# Side-chain swaps in a minibinder against an Actinomadura globin

The target was a globin domain-containing protein from Actinomadura.

Target sequence: MCPVVLGTPSGHPARDGGPRERCAMDARRLQENFALVGGSGIDVAEYFYADLFAKNPQLRSLFGGAMAKQHEKLLTALSHIVESVDDEAELVPYLRDLGRRHAGFGVAAEYYPHVGASLIATLAHFSGPAWNADLERDWTAAYGVVAQVMQEAAAEPVA

Starting minibinder sequence: FNPDYPYDDDPEYQKLSEAEIKKVFINRFKMKLLRIYKKLVRKYGEEGLDPVREFLEKLMAEQ

All structures and effects on binding described here came from computation, and none was measured.

## F55R

F55R, in binder helix 3, was computed to be strongly favorable relative to the starting design. The phenylalanine had rested against target L36 and G39. Arginine kept the L36 contact and hydrogen-bonded to the backbone of target L36 and F126, while binder D4 lost its salt bridge to target R101. The site probably suited a long side chain whose polar tip could reach exposed carbonyls. The swap was carried forward.

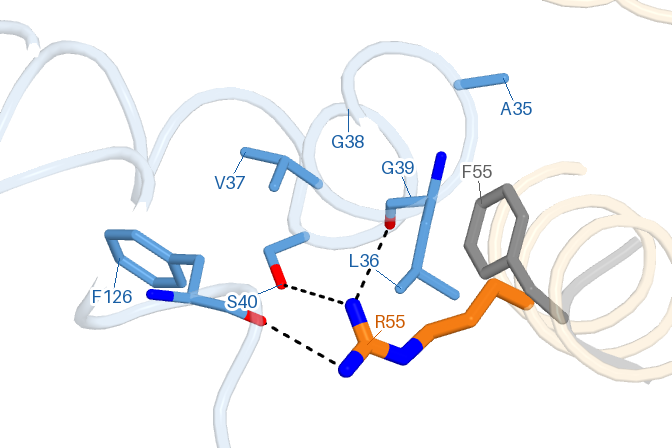
F55R, with the old side chain in gray, the new one in orange and target residues, including L36, G39 and F126, in blue. Only one of the repeated predictions is pictured each time, with dashes for its possible hydrogen bonds; some don't hold up in repeat predictions, and the text doesn't count them.

## L49H

Against the best design so far, L49H was computed to be strongly unfavorable. The leucine, in helix 3, had lain against target E32. The variant could not be placed on the target with confidence, so no new contacts were available to explain the result. L49 was retained.

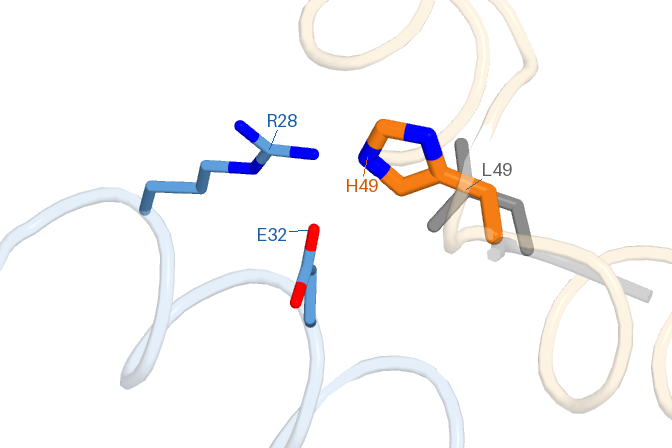
L49H beside target R28 and E32.

## L56Y

The computed effect of L56Y, also in helix 3, was strongly unfavorable. Leucine had only grazed target A35, and the tyrosine variant gave no reliable binding geometry. The larger ring may have fitted poorly at the interface or within the binder's own fold. Leucine stayed.

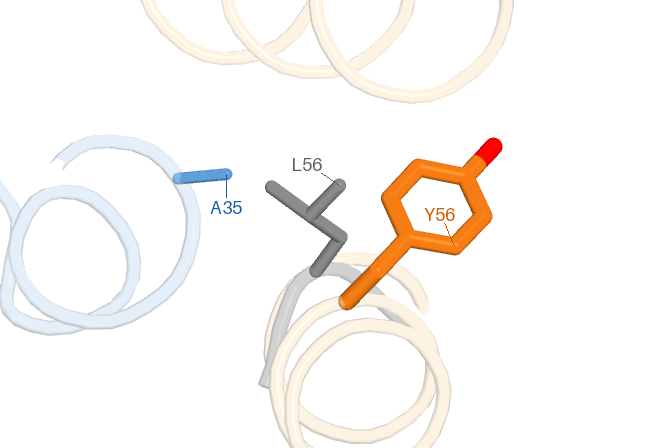
L56Y beside target A35.

## Y5I+K39Y

Together, Y5I+K39Y were computed to be unfavorable. In the binder's N-terminal loop, Y5 had brushed target T76 and R101, whereas isoleucine settled against target K73. In helix 2, K39 had formed a salt bridge with target D86 and a hydrogen bond to the backbone of target E83. Tyrosine instead contacted target Q31 and hydrogen-bonded to D86. Losing a positive charge beside these acidic residues was a plausible cost, but neither swap was tested alone. Both were dropped.

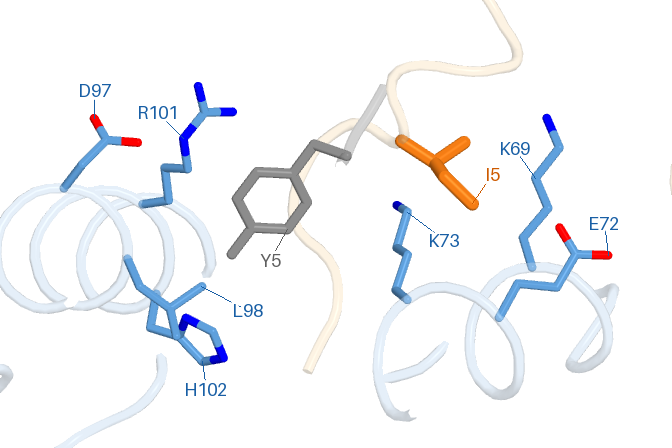
Y5I among target residues including K69, E72, K73 and R101.

## N2L

N2L was computed to be about neutral. In the best design so far, this loop asparagine had no persistent partner. Leucine reached target F63 and V107 and made a backbone hydrogen bond to target H102. The added contacts brought no predicted benefit, perhaps because fixing a flexible chain end carries its own cost. The swap was not kept.

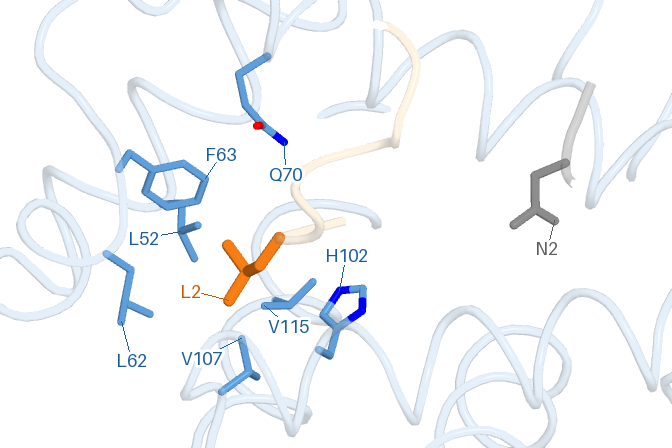
N2L near target F63, H102 and V107, with the old binder laid onto the new pose.

## K32M

In helix 2, K32M was computed to be favorable. Lysine had leaned on target S79, while methionine spread across target T76, S79 and H80. Elsewhere, binder F29 gained contact with target G41 and lost it with S79, and binder D8 lost a salt bridge to target K73. A flexible, uncharged side chain probably lay along this target helix more easily than lysine, whose charged tip is costly to remove from water. This variant became the best design so far.

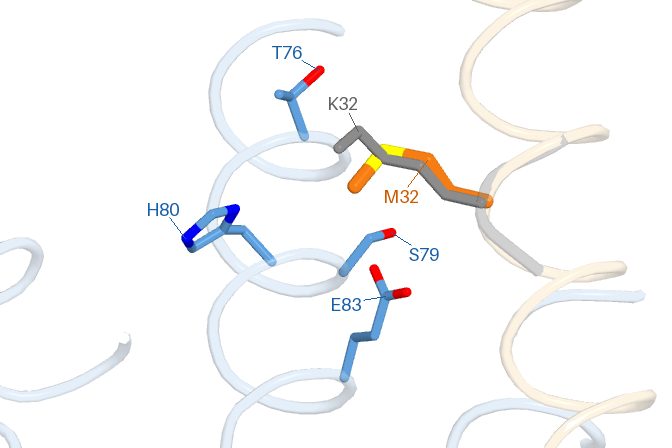
K32M with target T76, S79, H80 and E83.

## L59F

L59F, near the end of helix 3, was computed to be favorable. Leucine had contacted target G39, and phenylalanine covered both G39 and G41. Glycines leave the backbone exposed, which likely gave the flat ring a surface to rest on. Binder E47 also gained a backbone hydrogen bond to target R28, and binder R55 exchanged its hydrogen bond to target F126 for contact with G39. The swap joined F55R and K32M.

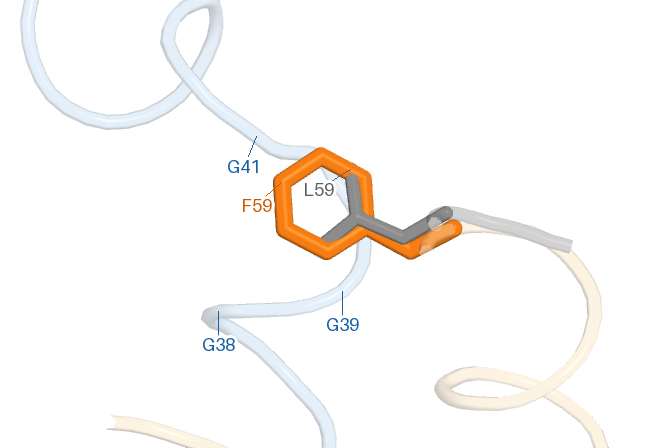
L59F beside target G38, G39 and G41.

## F25N

The computed effect of F25N, in helix 2, was roughly neutral. The ring had sat against target I42, E72 and L75, of which asparagine kept only E72. Binder R55 regained its hydrogen bond to the target F126 backbone but left G39, and binder Y13 lost contact with target E72. The ring apparently contributed less than its contacts suggested. F25 remained in the design.

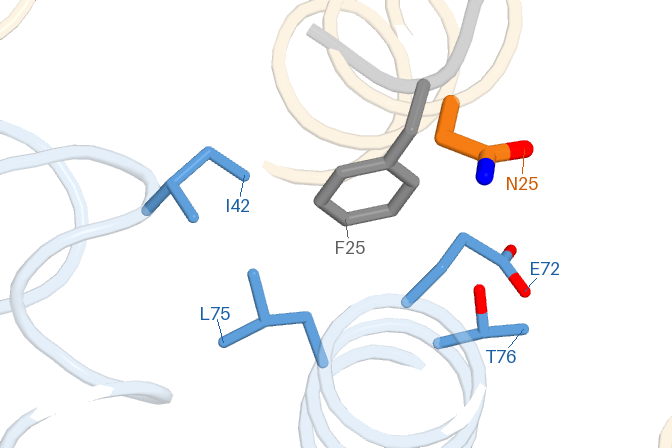
F25N with target I42, E72, L75 and T76.

## Y7E

Y7E made little computed difference. The loop tyrosine had contacted target K73 and R101, but glutamate found no lasting partner, although its charge complemented both. Binder Y13 also lost contact with target E72. These contacts therefore seemed dispensable, and the swap was not adopted.

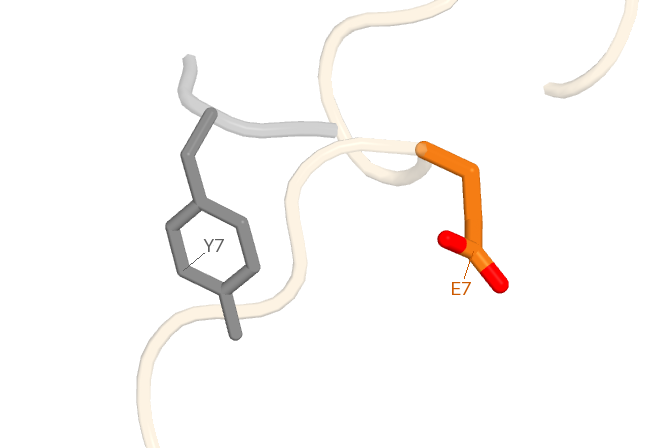
Y7E, with the old binder laid onto the new pose.

## F29L

F29L, in helix 2, was computed to be neither favorable nor unfavorable. Phenylalanine had spanned target F34, G38, G41 and L75, whereas leucine reached only G41. New contacts from binder K22 to target I42 and from binder V52 to target E32 may have offset the loss. The design kept F29.

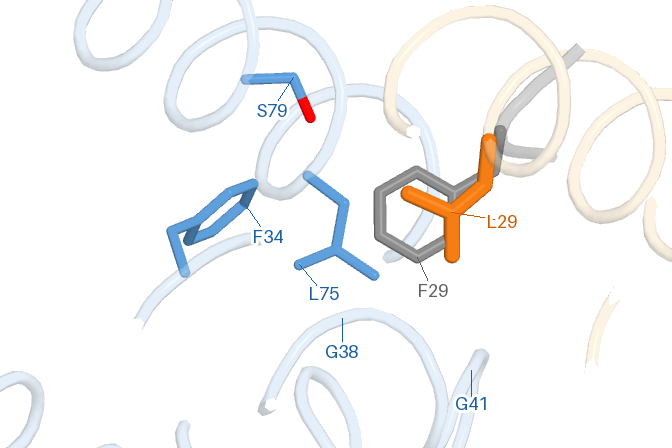
F29L among target F34, G38, G41, L75 and S79.

## Y13W

In helix 1, Y13W was computed to be essentially neutral. Tyrosine had rested against target K69 and E72, and the larger tryptophan only skimmed K69. Close packing here appeared to matter little, and the swap was set aside.

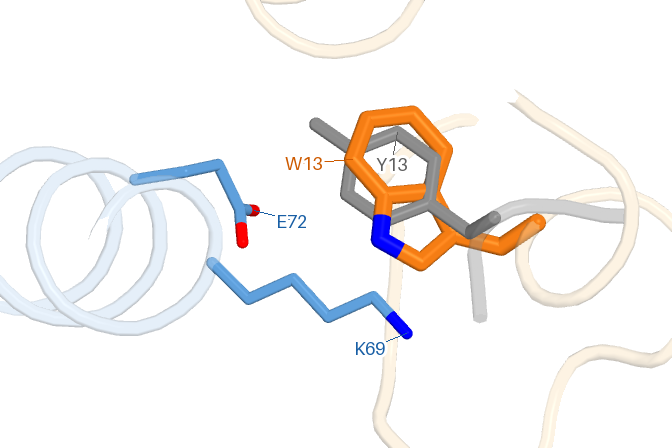
Y13W near target K69 and E72.

## I21K+K22R

The helix 2 pair I21K+K22R was computed to be favorable. I21 had contacted target A68 and K69, and K22 had no stable partner. Both new side chains only lightly touched target E72. The binder shifted on the target, and its R55 gained a hydrogen bond to the backbone of target G39. Binder Y7 lost contact with target K73, as did binder Y13 with target K69 and E72.

Extra positive charge near E72 or the altered placement may have helped, but the light contacts did not settle the cause, and neither swap could be credited alone. Both were carried forward.

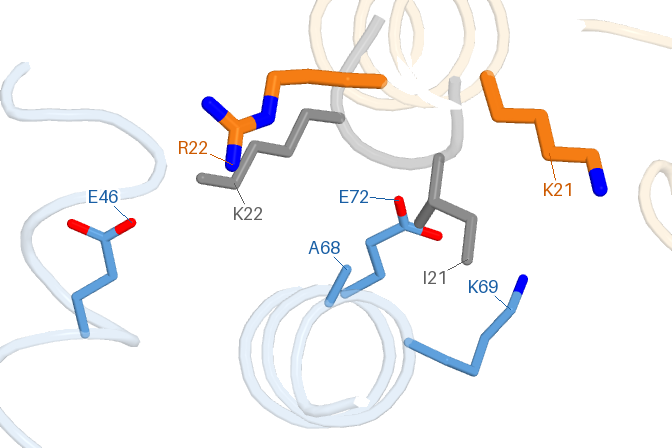
I21K+K22R with target E46, A68, K69 and E72.

## D4Y+I36W

D4Y+I36W was computed to be unfavorable. In the loop, D4 had grazed target H80, while tyrosine contacted target K69 and E72 and hydrogen-bonded to the latter. In helix 2, I36 had nestled among target Q31, F34, V82 and E83, and tryptophan kept these and added S79. Binder P3, R22 and V52 gained contacts with target T76, E72 and L36, respectively.

However, binder F29 lost target F34 and G41, and binder M32 lost target T76. The bulky tryptophan may have wedged its helix neighbors away, although its effect was not separated from that of D4Y. Neither swap was kept.

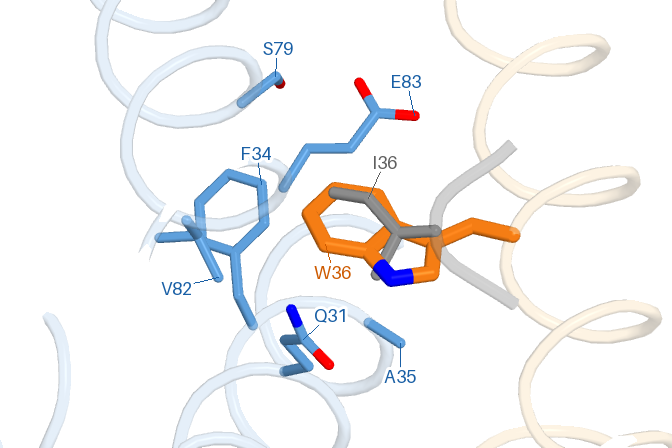
I36W among target Q31, F34, S79, V82 and E83.

## V52M

For V52M, in helix 3, the computed effect was strongly unfavorable. Valine had fitted against target E32 and A35, whereas methionine lay against A35 and L36. Binder F29 lost contact with target F34, and binder R55 lost its hydrogen bond to the target G39 backbone. The longer side chain probably disturbed a close fit between helices that the compact valine allowed. V52 was retained.

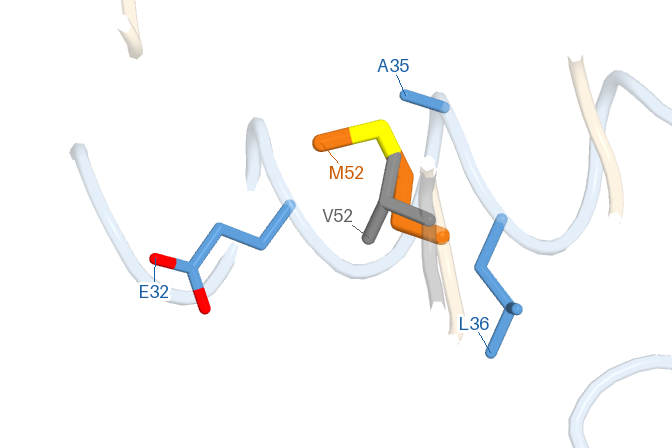
V52M beside target E32, A35 and L36.

## Y13K

Y13K was computed to be about neutral. By this stage the helix 1 tyrosine made only glancing contact with target K69 and E72, and lysine held no consistent contact. Binder D8 lost its salt bridge to target K69. As with Y13W, the result suggested a peripheral position, and tyrosine stayed.

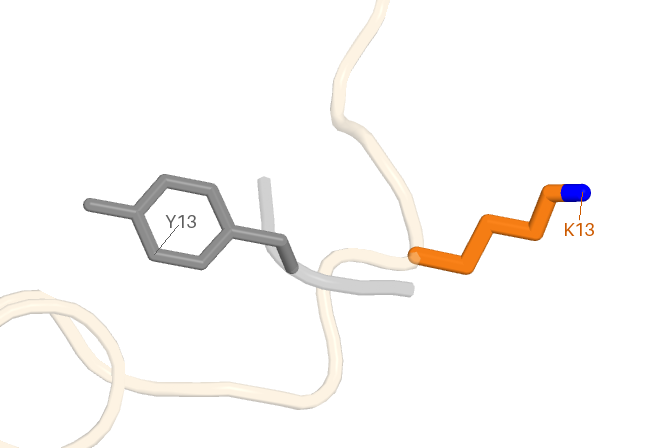
Y13K, with the old binder laid onto the new pose.

## F59H

At the end of helix 3, F59H was computed to be unfavorable. Phenylalanine had covered target G39 and G41. Histidine stayed on G39 and hydrogen-bonded to its backbone but lost G41, while binder D4 gained contact with target Y94. Since leucine had also missed G41, broad nonpolar coverage seemed to be worth more here than a hydrogen bond. F59 was kept.

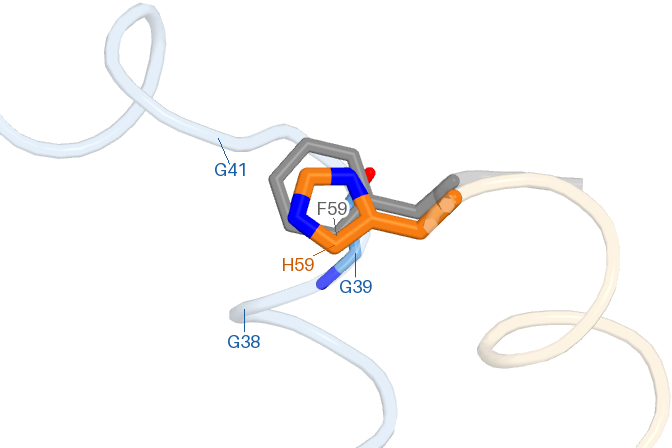
F59H beside target G38, G39 and G41.

## F25I+R55L

The combination F25I+R55L was computed to be strongly unfavorable. In helix 2, isoleucine kept the contact with target E72 but lost I42 and L75. In helix 3, leucine still met target L36 but gave up arginine's contact with target G39 and the hydrogen bond to its backbone. The neutral F25N and the strongly favorable F55R pointed to loss of arginine as the likelier cause, though this variant did not separate the swaps. Both were discarded.

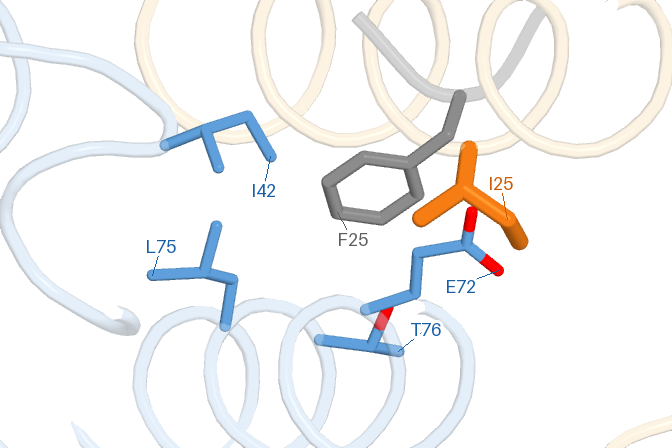
F25I with target I42, E72, L75 and T76.

## Final design: I21K+K22R+K32M+F55R+L59F

The best design overall carried I21K+K22R+K32M+F55R+L59F. Relative to the start, this set was computed to be strongly favorable, and its interface was predicted with confidence.

Final sequence: FNPDYPYDDDPEYQKLSEAEKRKVFINRFKMMLLRIYKKLVRKYGEEGLDPVRERLEKFMAEQ

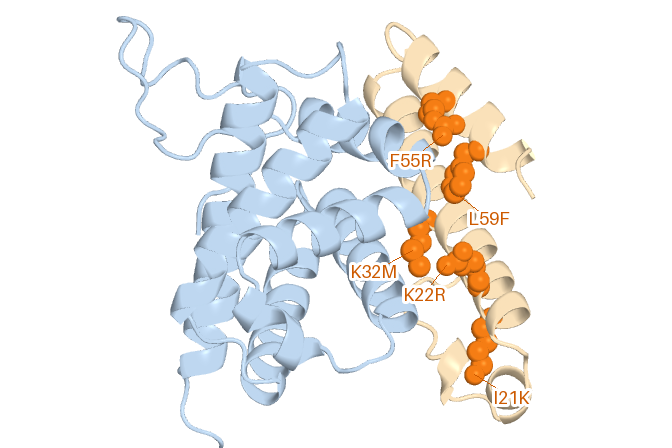
The whole final complex, with the target in pale blue, the binder in pale orange and side chains that differ from the start as orange spheres.

## What the predictions favored

Binder helices 2 and 3 carried most of the modelled interface. Along helix 3, facing the target stretch from E32 to G41, the predictions favored aliphatic side chains at L49, V52 and L56, an arginine at 55 that could hydrogen-bond to the target backbone, and a nonpolar ring at 59 over target G39 and G41. Histidine at 49 or 59, methionine at 52, tyrosine at 56 and a purely hydrophobic residue at 55 were choices to avoid.

On helix 2, the predictions favored methionine at 32 against target T76 and S79, and the basic pair K21 and R22 near target E72. They also supported keeping the modestly sized I36 beside target F34 and the positive K39 beside target D86, although that evidence came from paired swaps. Binder L33 and L40 supplied further packing, and binder R35 and K43 formed salt bridges with target E83 and D86, respectively, but none of these was varied.

Binder positions 25 and 29 each tolerated a smaller side chain, and single swaps at 2, 7 and 13 changed little. Overall, the predictions favored nonpolar groups sized to the target surface and basic groups near its carbonyls and acidic side chains, and disfavored added bulk that came at the expense of neighboring contacts.